Swaps in a minibinder against a Pigmentibacter HAD family phosphatase

Target, a HAD family phosphatase from Pigmentibacter: MEKKHIIFDFNGVIVDDEKIHFLSSQLALKEIFNHDLSQELYFKFFIGRTNEKAFEDYFKMLDIDSSIAEIIKIKNKIYMQLVETENVAIPSTISFIRKYKNDFSYSVVSGASKNEIWFHLKKLGIENLFLNILSCEDITESKPSPQGFLKAINLSHIPANQTVIIEDSISGVRAAKAANTFCIALTTSHTKEELHQADIVVSELNISCFNFD

Starting binder: MDERTVERLERMPAEEIRRFVDRLDNEELDKLLSLVRIVHGDALADEEVQPLVDALLRKYARVGRLERMFKPVR

Structure prediction before any mutation:
Amino acid sequence: MEKKHIIFDFNGVIVDDEKIHFLSSQLALKEIFNHDLSQELYFKFFIGRTNEKAFEDYFKMLDIDSSIAEIIKIKNKIYMQLVETENVAIPSTISFIRKYKNDFSYSVVSGASKNEIWFHLKKLGIENLFLNILSCEDITESKPSPQGFLKAINLSHIPANQTVIIEDSISGVRAAKAANTFCIALTTSHTKEELHQADIVVSELNISCFNFD
Amino acid sequence: MDERTVERLERMPAEEIRRFVDRLDNEELDKLLSLVRIVHGDALADEEVQPLVDALLRKYARVGRLERMFKPVR
Repeated sequence: MEKKHIIFDFNGVIVDDEKIHFLSSQLALKEIFNHDLSQELYFKFFIGRTNEKAFEDYFKMLDIDSSIAEIIKIKNKIYMQLVETENVAIPSTISFIRKYKNDFSYSVVSGASKNEIWFHLKKLGIENLFLNILSCEDITESKPSPQGFLKAINLSHIPANQTVIIEDSISGVRAAKAANTFCIALTTSHTKEELHQADIVVSELNISCFNFD
Repeated sequence: MDERTVERLERMPAEEIRRFVDRLDNEELDKLLSLVRIVHGDALADEEVQPLVDALLRKYARVGRLERMFKPVR
């Protein structure tokens, strides 16, 4: 079946920014609570989770009775300051997007905030190449729920059997398969073995992944 | 070592899990991490895996390889 629509995850696909998420969370907790977030506790509580779930569980562990909305706002402010000067773009993905912009319709589906996604897309000069950009503000069920992907498919008016999803996470691959949609996984954050449920696993996105006939 | 190893470890007391993980070499440690991720996904803060995740984190930190838990080795 000819593919007409590509849905990109954001973190680990378009940008590789986990270190900036760690540092911004660390600095926010230091600023507000004078608390030192270790890499170990970041890995345990934050990796693979929304900011809301991560801070909620982390505050519960620390017995902190404070608004998670406030810490998230401060973390996001620090994140935006840090990414202003950092180049976190994944070059193979950006090159692909620019080269094949007339061959496919593009969407983004991500658990990241609207401001985070739009900042990076504008900095890269590709924000106008995307038909739909769905952020955490548009999605109520986190991956591995297919909700976000199904919403982007519906908004595009391009069916799932003409759509490819680009992911780098186990939960994201599972969400794509739950949406009955072809999934190419990038090894940004996981090994090929860990991503085995994807239809194709590669280290860099390339057009040869789209040879379905 | 396979996915049944993960299931077996999860039924053990935390100290037995730690002793099992402590004996692993680097290749075995990386294999166990991958198996845990295959069984439980990206978010390892689930209560079902906490003692096993704690043992992995401790071992990776002790051998100076904690950052490998963020990025795969190819």

All structures and outcomes below are predictions from a structural model, plausible but untested by experiment.

1. The first variant changes binder Glu67 to Asp, in helix 5, where the glutamate hydrogen-bonds to target Gln39. Predicted binding is essentially unchanged. Asp67 makes the same bond, so the shorter acid seems to serve about as well here. The starting design remains the incumbent, the best design so far.

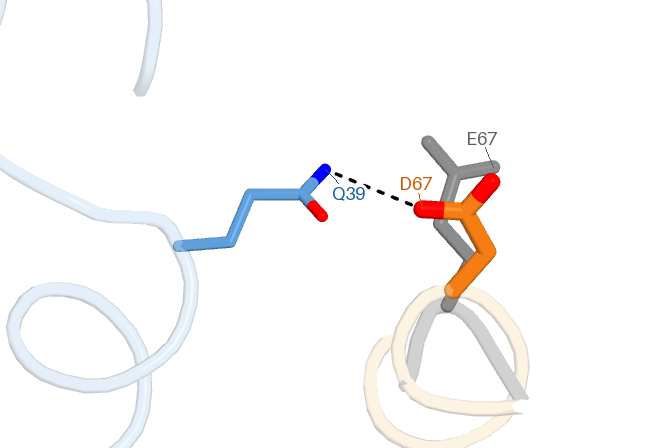
Binder Glu67 to Asp beside target Gln39, with the old side chain in gray, the new one in orange and the target in blue. Only one of the repeated predictions is pictured each time, with dashes for its possible hydrogen bonds; the description keeps to bonds found in a majority of the models.

2. Two binder swaps come together, Arg37 to Ile and Gly41 to Trp. Arg37, in helix 3, lies against target Ile170, His190 and Glu194 and forms a salt bridge with the last. Gly41, in the following loop, grazes target Ile170 and Arg174. The variant is predicted to bind far more weakly and is dropped. The model cannot place it reliably on the target. Losing the salt bridge, crowding the loop with a large ring, or both could be responsible.

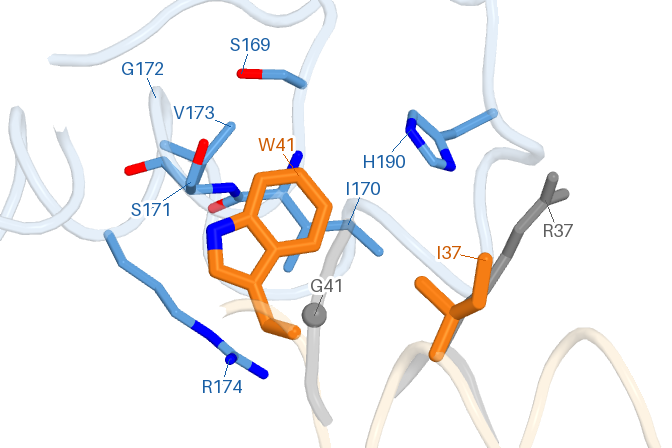
Binder Arg37 to Ile and Gly41 to Trp, overlaid on the earlier design's pose, with target Ser169 through Arg174 and His190.

3. The swap is Ala61 to Glu in binder helix 4, where the alanine has no lasting contact with the target. Predicted binding is improved, and this variant becomes the incumbent. Glu61 sits near target Glu40, a pairing of like charges that would normally be unfavorable. Elsewhere, the backbone of binder Ala43 gains a hydrogen bond to target Arg49, while binder Ala45 and Leu57 lose touch with target Arg49 and Lys44, respectively. The new bond may contribute, but the contacts of Glu61 itself do not explain the gain.

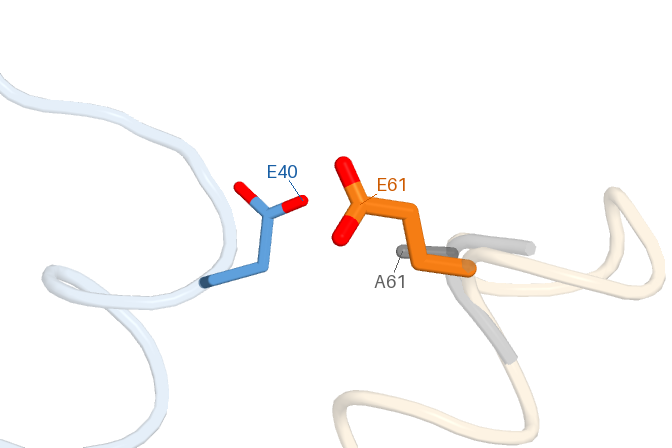
Binder Ala61 to Glu, shown with target Glu40.

4. Binder Glu67 to Asp is tried on the new incumbent, in which Glu67 only brushes target Gln39. This variant is predicted to bind more weakly and is set aside. Asp67 touches Gln39 just as lightly, but the backbone bond from binder Ala43 to target Arg49 disappears. The cost may therefore be indirect, through a shift in how the binder sits.

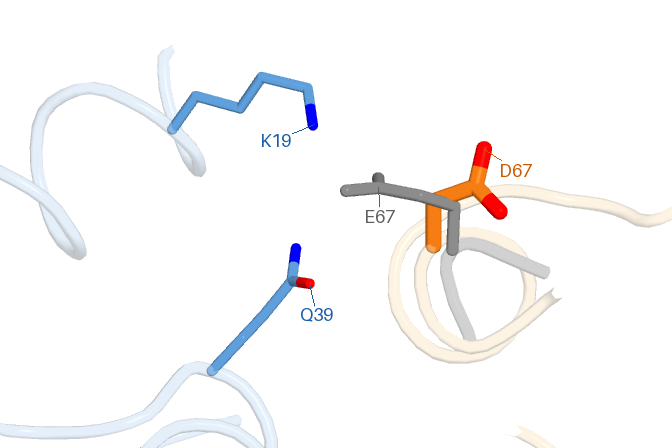
Binder Glu67 to Asp, with target Lys19 and Gln39.

5. In the binder loop after helix 3, the swap is Ala43 to Gly. The alanine rests against target Gly48 and Arg49 and bonds to Arg49 through its backbone. Predicted binding stays about level, so the incumbent keeps Ala43. Gly43 gives up the packing but holds the hydrogen bond, which suggests that the methyl group adds little.

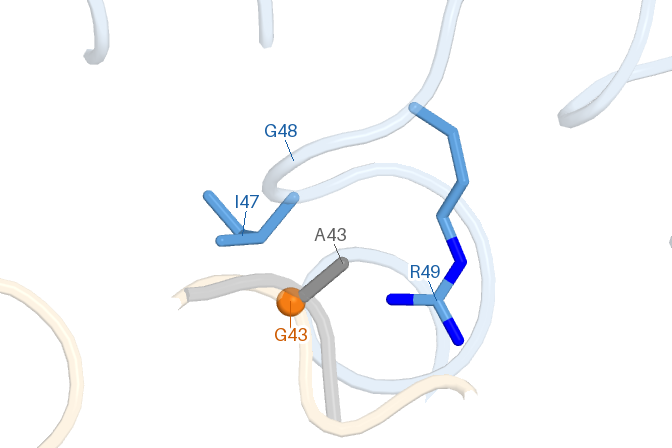
Binder Ala43 to Gly, with target Ile47, Gly48 and Arg49.

6. This variant changes Ser34 to Arg in binder helix 3. The serine sits against target Glu194 and hydrogen-bonds to it. Predicted binding is sharply reduced, and Ser34 stays. Arg34 touches target Thr191 and Glu194, but no salt bridge replaces the hydrogen bond. Binder Lys31 also loses its salt bridge to target Glu193, and binder Ile38 leaves target His196. Although the charge suits this acidic patch, the long side chain probably disturbs the fit of the helix.

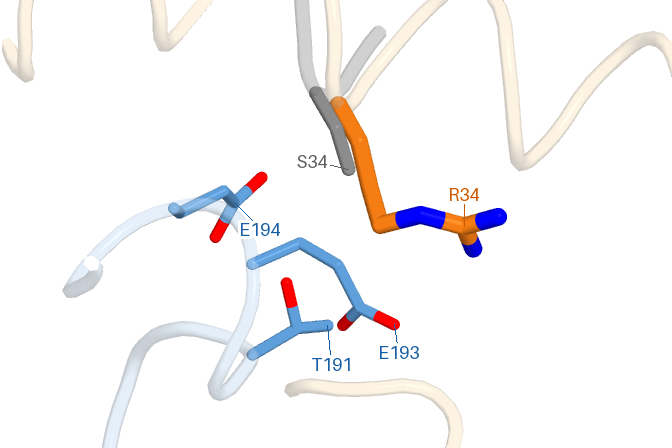
Binder Ser34 to Arg, with target Thr191, Glu193 and Glu194.

7. Binder Leu33 to Phe is paired with Glu67 to Asp. Leu33, in helix 3, has no consistent target contact, and Glu67 only skims target Gln39. The variant is predicted to bind more tightly, and both swaps enter the incumbent. Phe33 now meets target Phe43, while Asp67 has no stable partner. Variant 4 carries Asp67 alone on the same background and fares worse, so the gain points to Phe33, probably because its larger aromatic side chain can reach the target's ring.

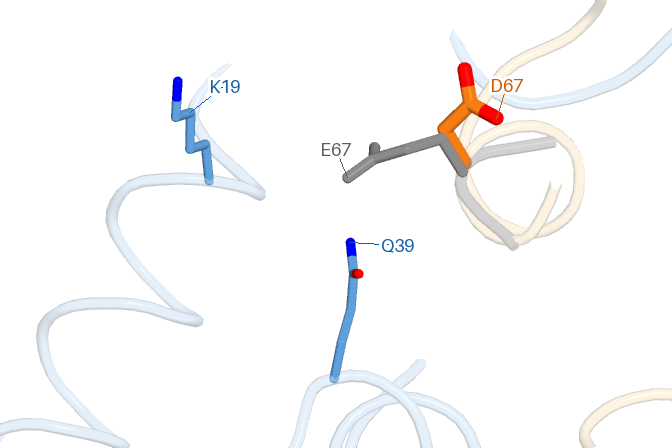
Binder Glu67 to Asp, one of the paired swaps, with target Lys19 and Gln39.

8. The swap is Gly41 to Gln, at the binder loop position that lightly touches target Ile170 and Arg174. Predicted binding is greatly reduced, and the incumbent stands. Gln41 lies against target Pro144 and Arg174, and binder Ala45 and Gln50 pick up contacts with target Arg49 and Lys44, respectively. However, binder Asp42 loses its packing with target Ser169 and a hydrogen bond to Ser171, and binder Arg37 fits less closely against target Glu194. A side chain here seems to unsettle neighboring contacts that are worth more than the added ones.

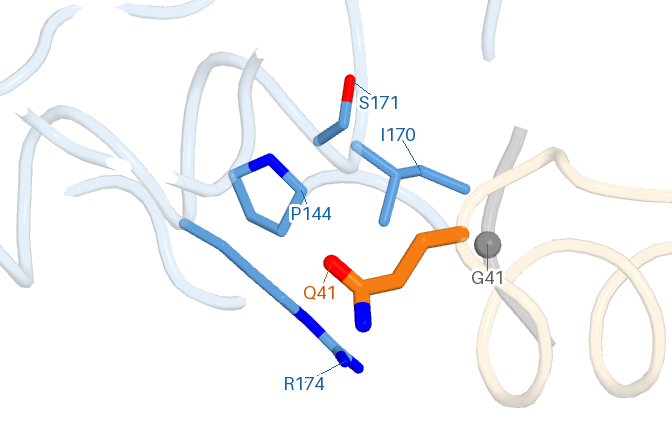
Binder Gly41 to Gln, with target Pro144, Ile170, Ser171 and Arg174.

9. Binder Ala43 to Gly returns, now alongside Phe33 and Asp67. As before, the alanine contacts target Gly48 and Arg49, with a backbone bond to the latter. This time the variant is predicted to bind more tightly, and it takes over as incumbent. Gly43 again keeps only the backbone bond. Glycine's flexibility might help the loop settle in this background, but the contacts do not explain the difference from variant 5.

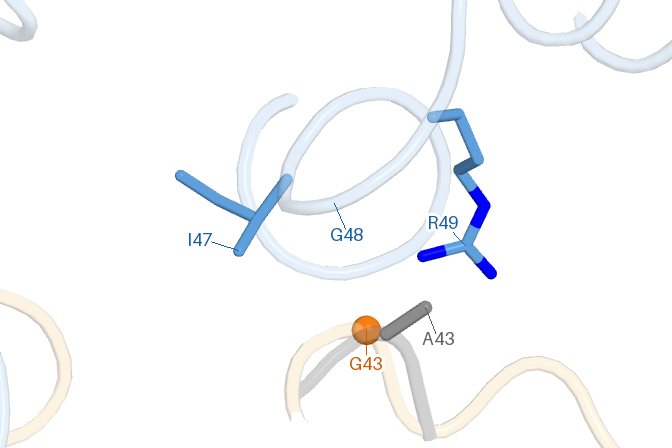
Binder Ala43 to Gly, shown beside target Ile47, Gly48 and Arg49.

10. In binder helix 5, the swap is Met69 to Phe, where the methionine leans on target Phe43. Predicted binding is much reduced, so Met69 stays. Phe69 still touches Phe43, but binder Phe70 loses that ring and picks up target Phe22. The incumbent's hydrogen bonds from Gly43 to target Arg49 and from Asp67 to target Gln39 also go. A rigid ring probably fits this patch less well than flexible methionine and displaces its neighbor.

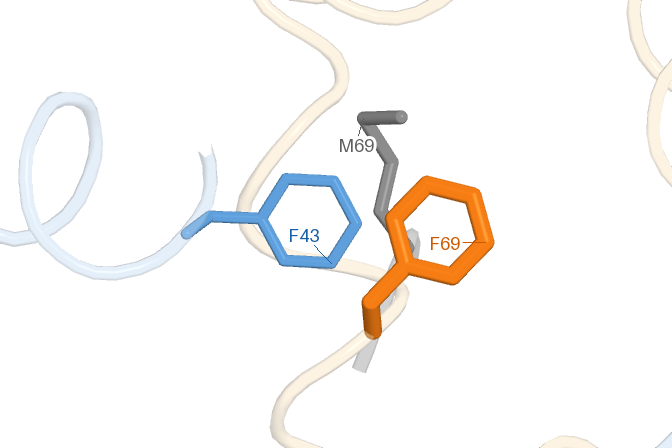
Binder Met69 to Phe, with target Phe43.

11. This variant changes Pro72 to Gln in the binder's tail. The proline nestles along the target loop from Thr188 to Thr191. The result is predicted to bind far more weakly and is discarded. Gln72 makes only glancing contact with target Ser189, His190 and Thr191. Binder Ile38 and Leu66 part from target Glu193 and Gln39, respectively, and the bond from binder Gly43 to target Arg49 is lost. Proline's compact ring likely both fits the loop and steadies the tail, which a long polar chain does poorly.

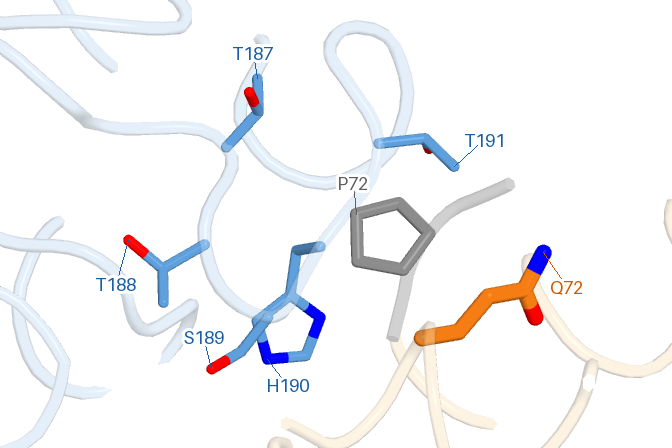
Binder Pro72 to Gln, with the target loop from Thr187 to Thr191.

12. Binder Pro72 to Gly removes the same ring from its place along target Thr188 to Thr191. Predicted binding is reduced, and the incumbent keeps its proline. Gly72 forms a backbone-to-backbone hydrogen bond with target Thr188, and binder Val73 comes to rest on target Thr191. These contacts may partly make up for the ring, which would explain why glycine costs less than glutamine.

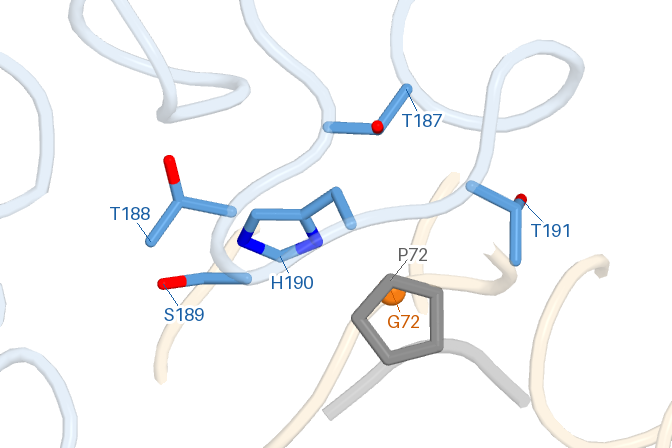
Binder Pro72 to Gly, with target Thr187 through Thr191.

13. Binder helix 4 takes two swaps, Gln50 to Trp and Asp54 to Asn. Gln50 is in faint contact with target Lys44, and Asp54 forms a salt bridge with that lysine. Predicted binding is severely reduced, and neither swap is kept. The model finds no dependable bound arrangement. Neutralizing the lysine's partner is a plausible cause, but it cannot be separated from the added bulk of tryptophan.

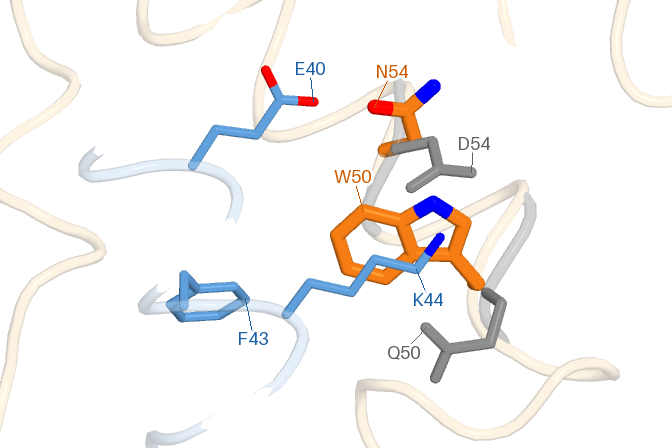
Binder Gln50 to Trp and Asp54 to Asn, with target Glu40, Phe43 and Lys44.

14. Binder Lys31 to Arg comes with Met69 to Phe. Lys31, in helix 3, forms a salt bridge with target Glu193, and Met69 rests on target Phe43. The pair is predicted to bind much more weakly, leaving the incumbent in place. Both new residues keep those contacts, but binder Leu57 leaves target Phe43, binder Pro72 leaves target Thr191, and binder Phe70 gains target Lys19. Phe69 alone is very costly in variant 10 and could account for this loss, so the effect of Arg31 is unclear.

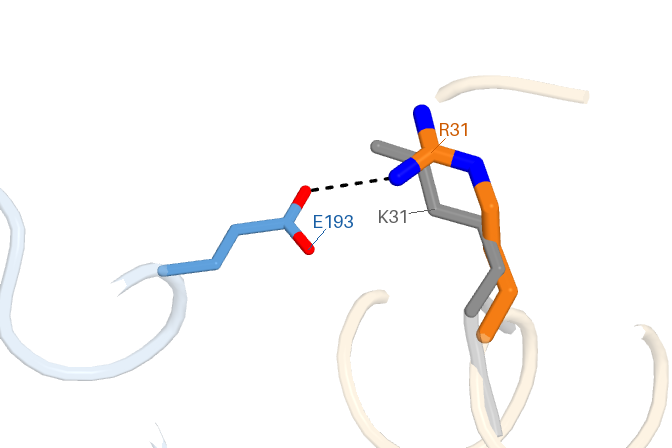
Binder Lys31 to Arg, one of the paired swaps, with target Glu193.

15. The swap is Glu47 to Gly in binder helix 4, where the glutamate has no persistent target contact. Predicted binding is strongly reduced, and Glu47 is retained. Gly47 has no regular partner either, but the nearby bond from binder Gly43 to target Arg49 is lost. Glycine tends to destabilize helices, so it may loosen the support for the preceding loop. Longer-range attraction from the acid could also matter.

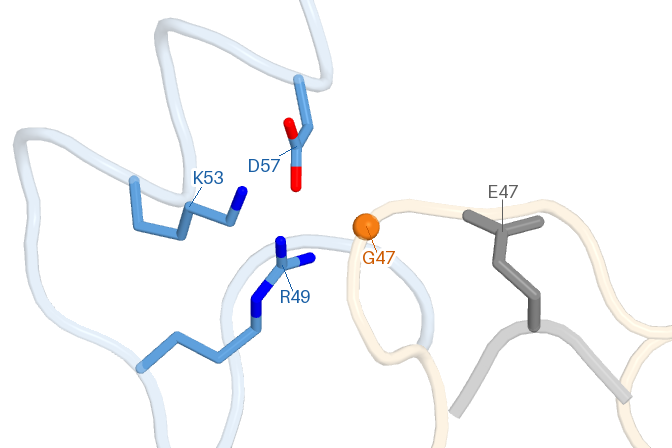
Binder Glu47 to Gly, with the old binder overlaid on the new pose, beside target Arg49, Lys53 and Asp57.

16. Binder Met69 to Phe and Pro72 to Gly are combined. Met69 contacts target Phe43, and Pro72 lines target Thr188 to Thr191. This variant is predicted to bind far more weakly and is not carried forward. Phe69 stays on Phe43, but Gly72 finds no lasting contact. Binder Phe70 trades target Ile47 for Phe22, and binder Gly43 and Asp67 lose their hydrogen bonds. Each swap is unfavorable alone, and neither appears to relieve the other.

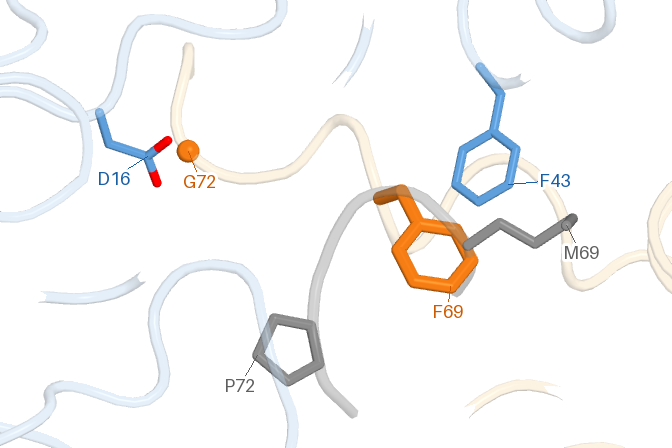
Binder Pro72 to Gly and Met69 to Phe, with the old binder overlaid on the new pose, beside target Asp16 and Phe43.

17. Binder Lys31 to Arg is paired with Pro72 to Gly. Lys31 bridges to target Glu193, and Pro72 sits along target Thr188 to Thr191. Predicted binding is reduced, and the incumbent holds. Arg31 keeps the salt bridge and Gly72 bonds to the backbone of target Thr188, but binder Lys71 loses its salt bridge to target Asp16. The outcome resembles that of Gly72 alone, so the missing proline is the likely cause, with no evident rescue by arginine.

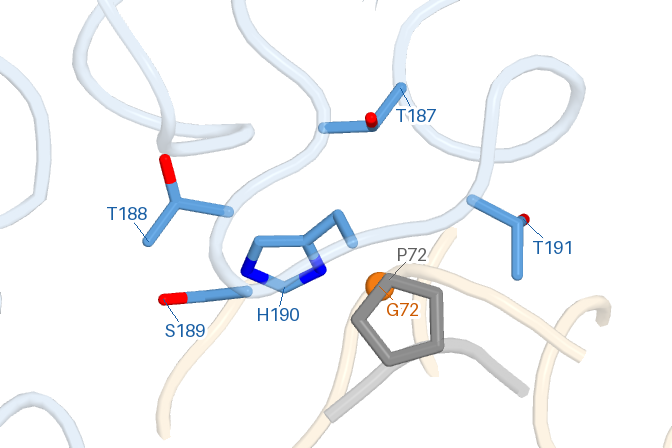
Binder Pro72 to Gly, one of the paired swaps, with target Thr187 through Thr191.

The best design overall is variant 9, which carries Leu33 to Phe, Ala43 to Gly, Ala61 to Glu and Glu67 to Asp. It is predicted to bind far more tightly than the starting binder, and its interface is modelled with confidence.

Final binder: MDERTVERLERMPAEEIRRFVDRLDNEELDKLFSLVRIVHGDGLADEEVQPLVDALLRKYERVGRLDRMFKPVR

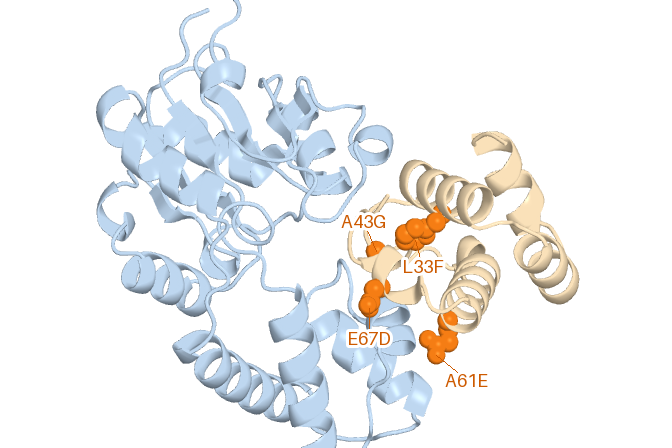
The whole final complex, with the target in pale blue, the binder in pale orange and the side chains that differ from the start as orange spheres.

For this target, the predictions favor a hydrophobic cluster around its Phe43, formed by binder Phe33, Leu44, Leu57, Met69 and Phe70. Shape appears to matter within it, since an aromatic ring is favored at binder position 33 but flexible methionine at 69. In the binder's tail, proline at 72 suits the target loop from Thr188 to Thr191 better than glycine or glutamine.

Around that cluster, the favored design pairs opposite charges: binder Lys31 with target Glu193, Arg37 with target Glu194, Asp54 with target Lys44, and Lys71 with target Asp16, though no variant isolates the worth of these bridges. The predictions also favor a small hydrogen-bonding serine at binder position 34 and glycine at 41. Nearby, binder Ile38 lies against target Glu193, Glu194 and His196, and binder Asp42 hydrogen-bonds to target Ile170, Ser171 and His190. Binder position 43 needs only its backbone to hold target Arg49, a bond that many of the variants with weaker predicted binding lose. The effects of binder Gly43 and Asp67 depend on the background, and the benefit of Glu61 has no clear explanation.

The predictions argue against bulk at binder positions 34 and 41, phenylalanine at 69, loss of the proline at 72, and the paired swaps that remove a salt bridge while adding tryptophan. They also disfavor glycine at binder position 47, a reminder that a helix residue can matter without steadily touching the target.